Designing a nanobody against an SRPBCC family protein

The starting design is a nanobody (VHH) of 116 residues, modelled on an SRPBCC family protein from Mycoplasmatota. The target sequence may be a single domain of that protein.

Target: MNYQVELLIDAPFEKVATLYVDLNLMPIWEIGLKSIEHTEKHLFETNSKGIFHFEFGEHKMPMKVSVEKNDLPYQIIQIFEVPGAWNRCDNHFLDRGEQTLWQMDVTFKFENDMNLPLERFVEKTKASMTVFKTFAEKDQ

Starting design: EVQLVESGGGLVQAGGSLRLSCAASGSISSLDDVGWYRQAPGKQRVVVASILDRDSIDYSNSVKGRFTISRDNAKNTVYLQMNSLKPEDTAVYYCWLLRGQIVQYWGQGTQVTVSS

Structure prediction before any mutation:
């Protein structure tokens, strides 16, 4: 499954890119994120790996995160993995002066094909991006 | 881990009704996506009904107006009320749960057979 989403953010692109990888602020916009575990270097360098520990009620959900490419402030490509699923997010931040055009190319690979409507994945991705947009547009 | 167990399937005459239940081992969050698939003999699994996020409900065109999906998060249970059943509704019905848009849980399925 592959789709693209884009969103205009009312903030300069270097600010947006900096906020996107700020580990201390990430729990504000990554709903359910409780802690981040990384192995050797700064998480978000190219080839870096870590684990995002999510909690939803009493359920714990560890998610493997790796960075395929970091070319910030212009681009970052992240891989997210759980048993039975793989997700690649290719993020581009395009300079629009006082605004940023955020484009995301999303790929999902599921071990079991769910055949869910693509439209619902697009809607959920855009909703998640909007949470970050709202956060990034505020004064920090 | 979440385990999903379906019940309520069976044999019913056309025009009849059945209510399927899906019990989850552990809590269902209001942010989890839940739903029902079905797989007819020799066919692929197809989505029947879903509750996306809290209360965004979708139905396949073939069941719209006849089937009702619901959930009771206090009981960790998902339901499918199936009315005006047709022979074309004959399938194995699977419960599913999608957490965080990526983590899938599936039931073992329950057989529904609609005779003419």
């Amino acid at each position: 499954m592959n789709y693209q989403v884009e969103l205009l953010i009312d903030a300069p692109f270097e600010k947006v890119a900096t906020l996107y990888v700020d580990l201390n602020l990430m729990p504000i916009w990554e709903i359910g994120l409780k802690s981040i575990e990384h192995t050797e270097k700064h998480l978000f360098e190219t080839n870096s790996k870590g684990i995002f520990h999510f909690e939803f009620g009493e359920h714990k959900m560890p998610m493997k995160v790796s960075v395929e490419k970091n070319d910030l402030p212009y681009q970052i490509i992240q891989i997210f993995e759980v048993p039975g699923a793989w997700n690649r997010c290719d993020n581009h931040f395009l300079d629009r002066g006082e605004q940023t055009l955020w484009q995301m190319d999303v790929t999902f690979k599921f071990e079991n094909d769910m055949n869910l409507p693509l439209e619902r994945f697009v809607e959920k991705t855009k909703a998640s991006m909007t949470v970050f947009k709202t956060f990034a547009e505020k004064d920090q | 881990e979440v385990q999903l167990v379906e019940s309520g399937g069976g044999l019913v005459q056309a025009g009849g009704s059945l209510r399927l239940s899906c019990a989850a081992s552990g809590s269902i969050s209001s942010l989890d996506d839940v739903g029902w698939y079905r797989q007819a003999p020799g066919k692929q699994r197809v989505v029947v009904a879903s509750i996306l996020d809290r209360d965004s409900i979708d139905y396949s065109n073939s069941v719209k107006g006849r089937f009702t999906i619901s959930r009771d998060n206090a009981k960790n249970t998902v339901y499918l009320q199936m009315n005006s059943l047709k022979p074309e509704d004959t399938a194995v019905y699977y419960c599913w749960l999608l957490r965080g848009q990526i983590v899938q849980y599936w039931g073992q399925g329950t057989q529904v057979t609609v005779s003419s």

Residues are numbered sequentially along each chain, not by an antibody scheme. All the structures and binding effects here come from computation, not from experiment.

The binder's CDR3, from R99 to Q104, lies across a largely hydrophobic surface that includes the target's F56, M61, V82, A85, F108 and F110. Framework residues Y37 and W106, together with W96 of CDR3, cover the target loop around M114 and L116. The binder's D33 and D53 form salt bridges to K124 on a target helix, and its D58 forms one to nearby R120. Each candidate is compared with the working design, meaning the best so far.

1. L31I, in CDR1, leaves the score about level. The leucine has no stable contact with the target, whereas the isoleucine rests against target F56. Meanwhile the binder's I102 loses touch with target F108. One hydrophobic contact seems to be traded for another, and the starting design remains the working design.

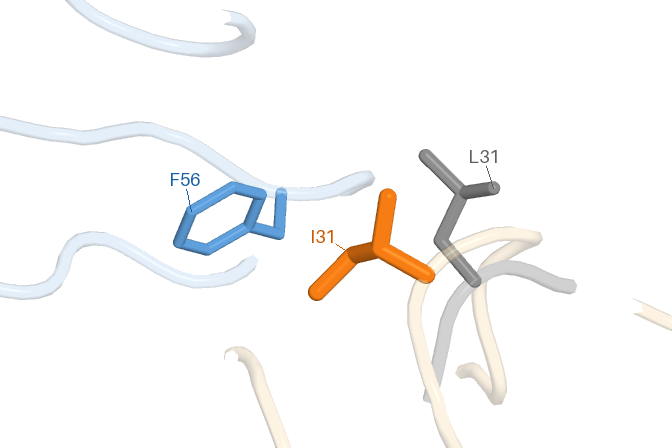
L31I near target F56, with the old side chain in gray, the new one in orange and the target in blue. Throughout, dashed lines are the polar contacts of just the one model drawn; a bond that most other predictions lack is treated as absent in the text.

2. With S27G, also in CDR1, the score is essentially unchanged. The serine hydrogen-bonds to target E58 and has a backbone hydrogen bond with H59, while the glycine only grazes H59. These bonds appear to be worth little, perhaps because water can satisfy polar groups on a loop just as well. The mutation is not kept.

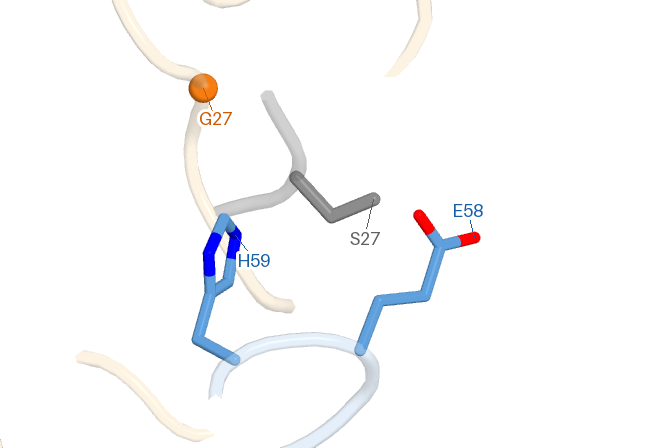
S27G beside target E58 and H59.

3. D53E/I102Y ties with the working design. In CDR2, glutamate preserves the salt bridge to target K124. In CDR3, tyrosine keeps the isoleucine's contacts with target V82, A85 and F108, reaches M63 and F80, and hydrogen-bonds to N87. The added contacts bring the pair no net advantage, so neither mutation is carried forward.

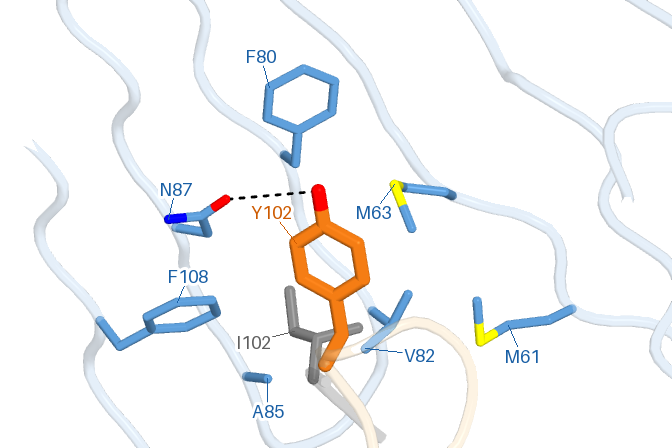
I102Y among target M61, M63, F80, V82, A85, N87 and F108.

4. S29F/D33L, a pair in CDR1, is superior by the score. The serine has no lasting contact, but the phenylalanine lies against target F56. The leucine gives up the aspartate's salt bridge and nestles against target R120, F121 and K124. Arginine and lysine have long hydrocarbon stems, so a nonpolar partner can suit them.

The pose also shifts. The binder's E1 and V2 meet target H59, and its L31 gains a backbone hydrogen bond with K124. The binder's D53 loses its salt bridge, S27 its bond to target E58, and R99 its contact with H59. Burying nonpolar surface plausibly outweighs these losses, although the credit cannot be divided between the mutations. This becomes the working design.

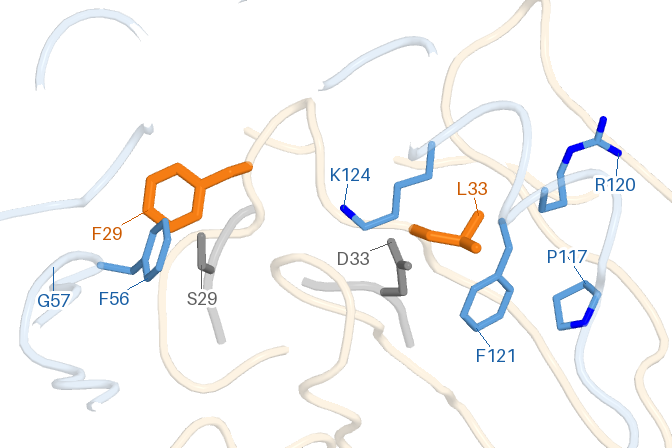
D33L and S29F with target F56, G57, P117, R120, F121 and K124.

5. Q101A, in CDR3, makes no appreciable difference to the score. In the current pose the glutamine leans on target N87 and F108, and the alanine retains only F108. The outer part of the glutamine therefore seems dispensable. The working design stays as it is.

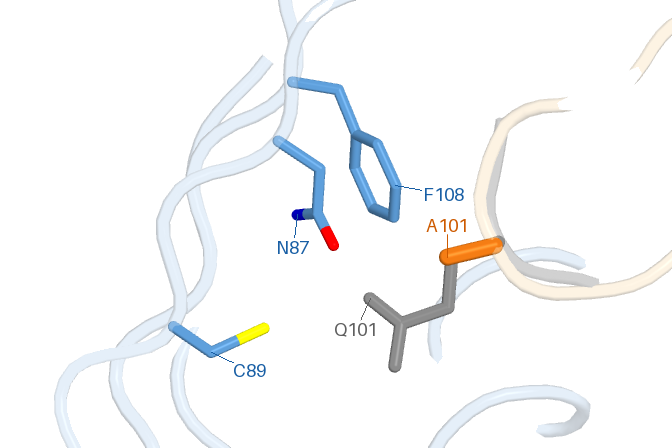
Q101A near target N87, C89 and F108.

6. The candidate carrying L98W scores about the same as the working design. This CDR3 leucine touches target F121 and K124, and the larger tryptophan adds F108. The binder moves, however: its Q3 takes over target H59 from E1 and V2 and replaces F29 against target F56. The gains and losses seem to cancel, and the leucine stays.

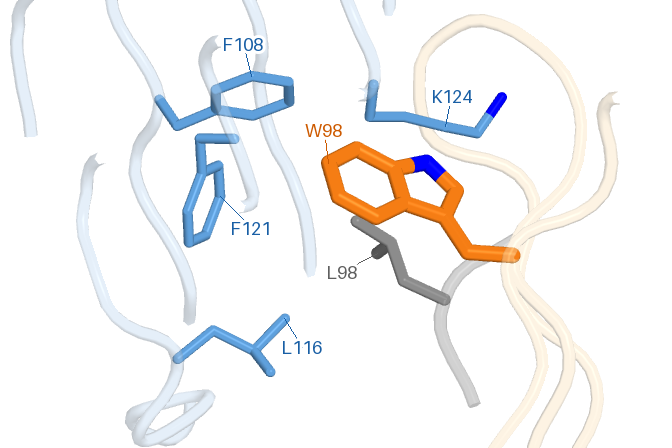
L98W with target F108, L116, F121 and K124.

7. L33E/S50G/L52V is far inferior by the score. In the working design, the binder's L33 sits against target R120, F121 and K124, its S50 against P117 and R120, and its L52 against E123 and K124. The candidate cannot be placed on the target with confidence, so its contacts are unknown. Putting a charge beside F121 while shortening both CDR2 side chains may leave the helix poorly covered, but no single mutation can be blamed. The candidate is dropped.

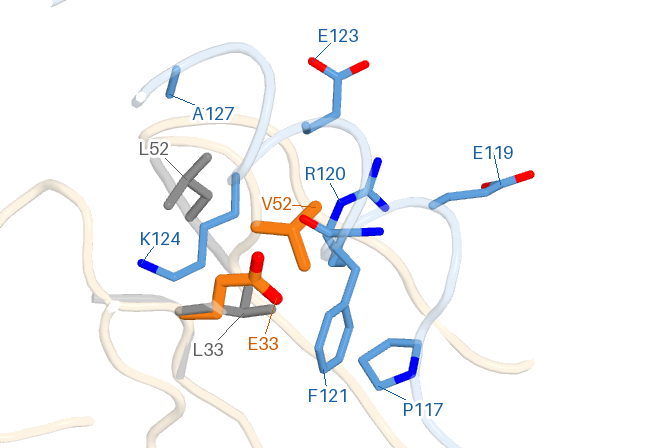
L33E and L52V laid onto the earlier design's pose, with target P117, E119, R120, F121, E123, K124 and A127.

8. By the score, D32E/L52I/Q101H is inferior. Binder position 32 only brushes target K124 with either acid, and position 52 keeps target E123 and K124. At position 101, histidine exchanges the contacts with target N87 and F108 for a hydrogen bond to E30.

Elsewhere the binder's R45, W96 and I102 gain contacts, while L31 leaves target A127, L33 leaves K124, and Y37 loses a hydrogen bond to the backbone of N115. A looser fit along the helix may be the cost, though its source is not isolated. None of these mutations is kept.

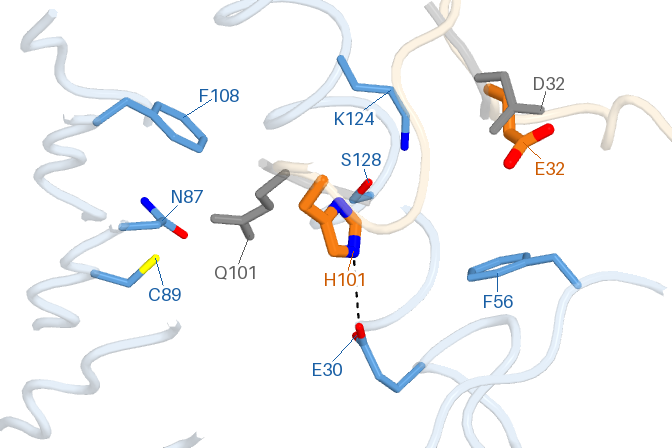
Q101H and D32E with target E30, F56, N87, C89, F108, K124 and S128.

9. G100L/Q101A/V103A, all in CDR3, proves superior by the score. The glycine offers only a backbone hydrogen bond with target K124. Leucine keeps that bond and extends into a patch formed by target F54, F56, M61 and M63, whose aromatic rings and flexible methionines suit a nonpolar side chain. The binder's A101 still touches target F108, its A103 keeps M61 but releases V82, and its I102 now reaches M63.

Since Q101A alone is neutral in candidate 5, filling this patch is an attractive explanation, although G100L is not separated from V103A. All three mutations enter the working design.

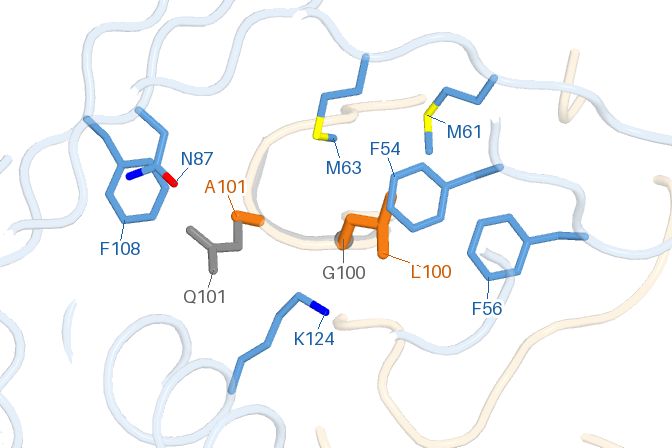
G100L and Q101A with target F54, F56, M61, M63, N87, F108 and K124.

10. I102Y, now on its own, is inferior by a wide margin. The isoleucine is surrounded by target M63, F80, E81, V82, A85, N87, F108 and F110, and the tyrosine loses E81, A85 and F110. The binder's L100 also leaves target M63, its Q104 leaves F110, and its L52 leaves K124.

Candidate 3 tolerates this tyrosine, but with a different pose and CDR3. Possibly, with L100 also reaching M63, there is no longer room for a long, rigid ring. The isoleucine is retained.

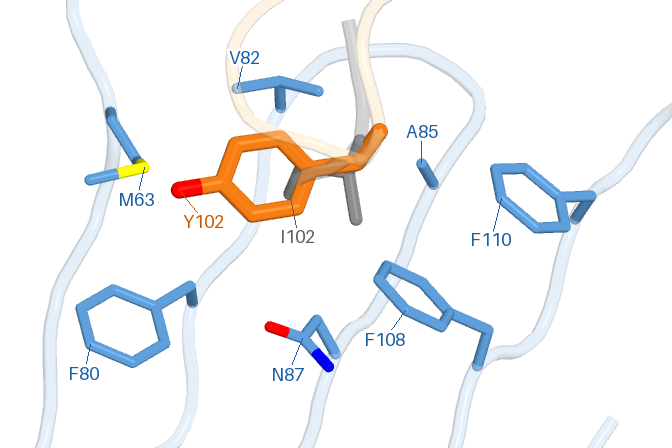
I102Y among target M63, F80, V82, A85, N87, F108 and F110.

11. L33I/D58T/I102Y comes out far inferior by the score. Binder position 33 keeps target R120 but trades F121 for K124. At binder position 58, the salt bridge to R120 becomes a hydrogen bond. The tyrosine bonds to target N87 but again misses E81 and F110, and among other rearrangements the binder's L31 loses target A127 and its backbone bond with K124. Candidate 10 suggests that I102Y could account for the decline by itself, so we learn little about the other two mutations. The working design stands.

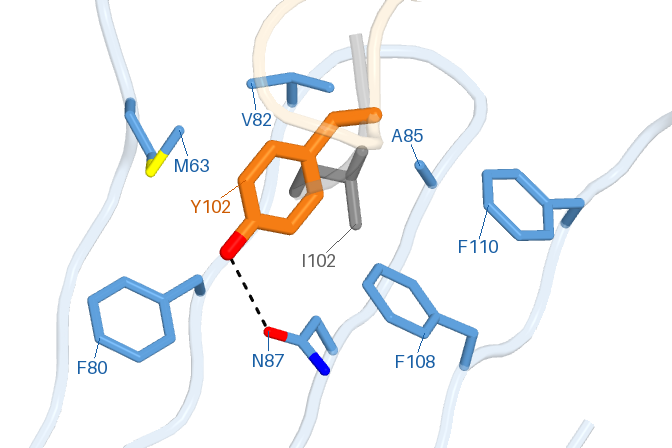
I102Y with target M63, F80, V82, A85, N87, F108 and F110.

12. R54P, in CDR2, is far superior by the score. Neither the arginine nor the proline makes a persistent contact with the target. Around them, the binder's L31 gains target S128, its Y37 hydrogen-bonds to the backbone of M114, and its S50 gains a backbone hydrogen bond with R120. The binder's D58 loses its salt bridge, L52 loses target K124, and Q104 loses F110.

These exchanges do not readily explain so large a gain. Proline restricts the backbone and may hold CDR2 in a favorable shape, and removing a positive charge may also help in binding a helix that carries R120 and K124. This becomes the working design.

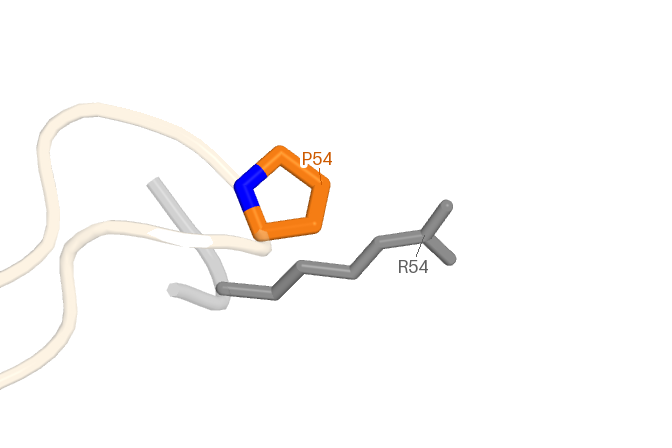
R54P, with no target residue close enough to be drawn.

13. For D32S/L98W, the score is markedly inferior. The aspartate only skims target K124, and the serine has no stable contact. The tryptophan adds target F108 and M114 to the leucine's F121 and K124. In CDR1, however, F29 leaves target F56, and L31 loses S128 and its backbone bond with K124.

L98W also takes F29 off F56 in candidate 6, where the score holds. The heavier cost here could reflect D32S, or a remodelled interface less able to adjust to a bulky residue. Both mutations are discarded.

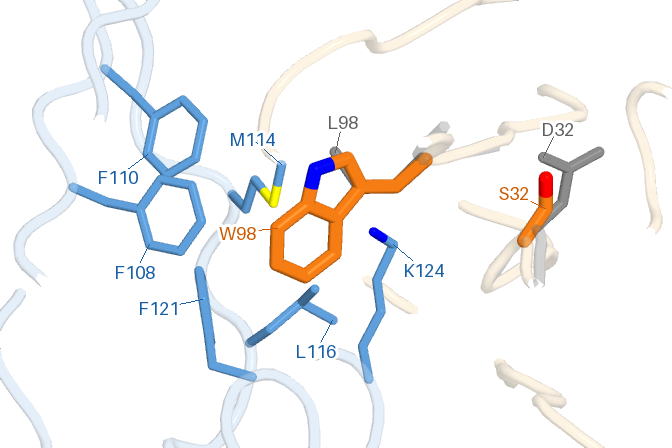
L98W and D32S with target F108, F110, M114, L116, F121 and K124.

14. S56I/A101M scores as greatly inferior. The binder's S56, in CDR2, hydrogen-bonds to target R120 and E123. Isoleucine has no hydroxyl and makes only glancing contact with E123. Methionine at binder position 101 reaches beyond target F108 to F121 and K124.

The binder's D58 recovers its salt bridge, among other gains, but S50 loses its backbone bond with target R120, L31 leaves S128, and I102 leaves F110. Either the broken polar network or crowding by methionine could be responsible. The working design is unchanged.

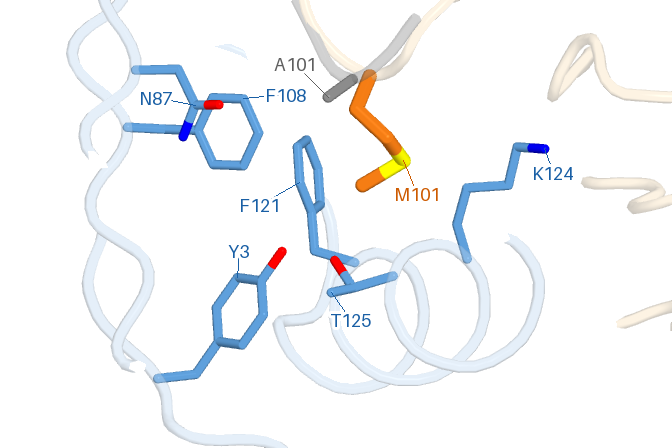
A101M with target Y3, N87, F108, F121, K124 and T125.

15. F29S/L31N is inferior by the score. The serine scarcely reaches target F56, where the phenylalanine rests. The asparagine keeps the backbone bond with target K124 but loses the leucine's contacts with A127, S128 and V131. Farther off, the binder's L33 leaves K124, and its Y37 and W96 lose interactions with M114, while R45 and W96 find new ones along that target loop. Making both CDR1 positions polar probably sacrifices useful hydrophobic contact, and neither change is kept.

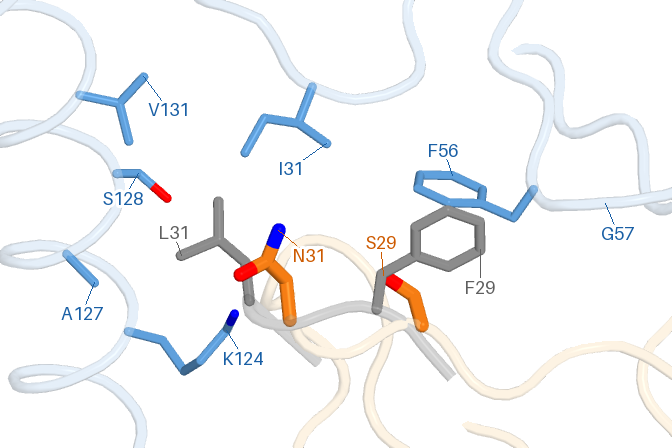
L31N and F29S with target I31, F56, G57, K124, A127, S128 and V131.

16. The score puts F29S/L52F down as far inferior. The serine again gives up target F56 and only grazes target I31. In CDR2, phenylalanine meets target K124 and A127 in place of the leucine's E123. The binder's L31 gains target I31 but loses S128, and its I102 loses M63 and F110. The ring may disturb the seating of the whole binder, although its effect is not separated from that of F29S. The candidate is set aside.

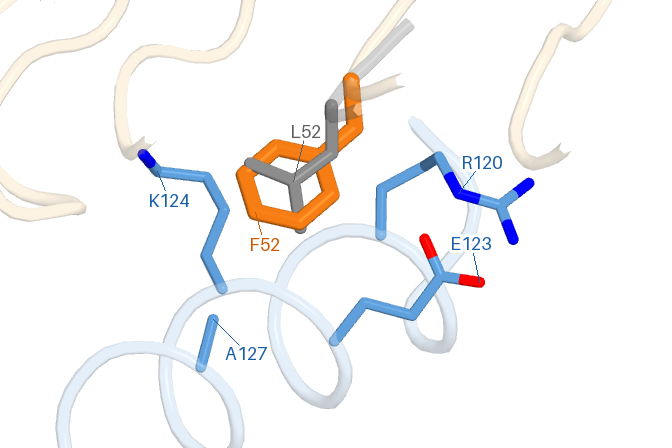
L52F beside target R120, E123, K124 and A127.

The best design overall is candidate 12, which carries S29F/D33L/R54P/G100L/Q101A/V103A. It is far superior to the starting design by the score, and its interface is predicted with confidence.

Final design: EVQLVESGGGLVQAGGSLRLSCAASGSIFSLDLVGWYRQAPGKQRVVVASILDPDSIDYSNSVKGRFTISRDNAKNTVYLQMNSLKPEDTAVYYCWLLRLAIAQYWGQGTQVTVSS

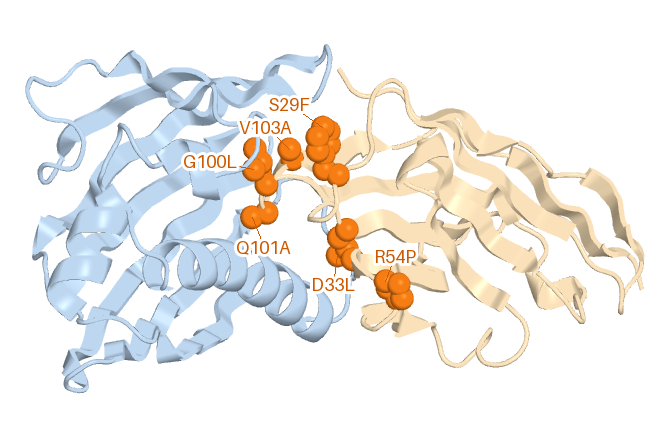
The whole final complex, with the target in pale blue, the binder in pale orange and the side chains that differ from the start as orange spheres.

The predictions favor a binder whose CDR3 fits the target's hydrophobic surface closely. That means leucine at position 100 against target F54, F56, M61 and M63, isoleucine at 102 among F80, V82, F108 and F110, and no more than alanine at 101 and 103. In CDR1 they favor nonpolar residues, with F29 on target F56 and with L31 and L33 along the helix from R120 to V131. In CDR2 they favor proline at 54, and the best design retains the small polar S50 and S56 for hydrogen bonds to target R120 and E123. The binder's Y37 and W96 cover the target's M114 loop.

The clearest thing to avoid is tyrosine at binder position 102 once the rest of CDR3 fits snugly. Combinations that put polar residues at 29, 31 or 33, or bulkier ones at 52, 56, 98 or 101, also fare poorly, though the blame there is shared. The starting salt bridges appear expendable, and extra contacts at one residue are no promise of stronger predicted binding when they unseat others.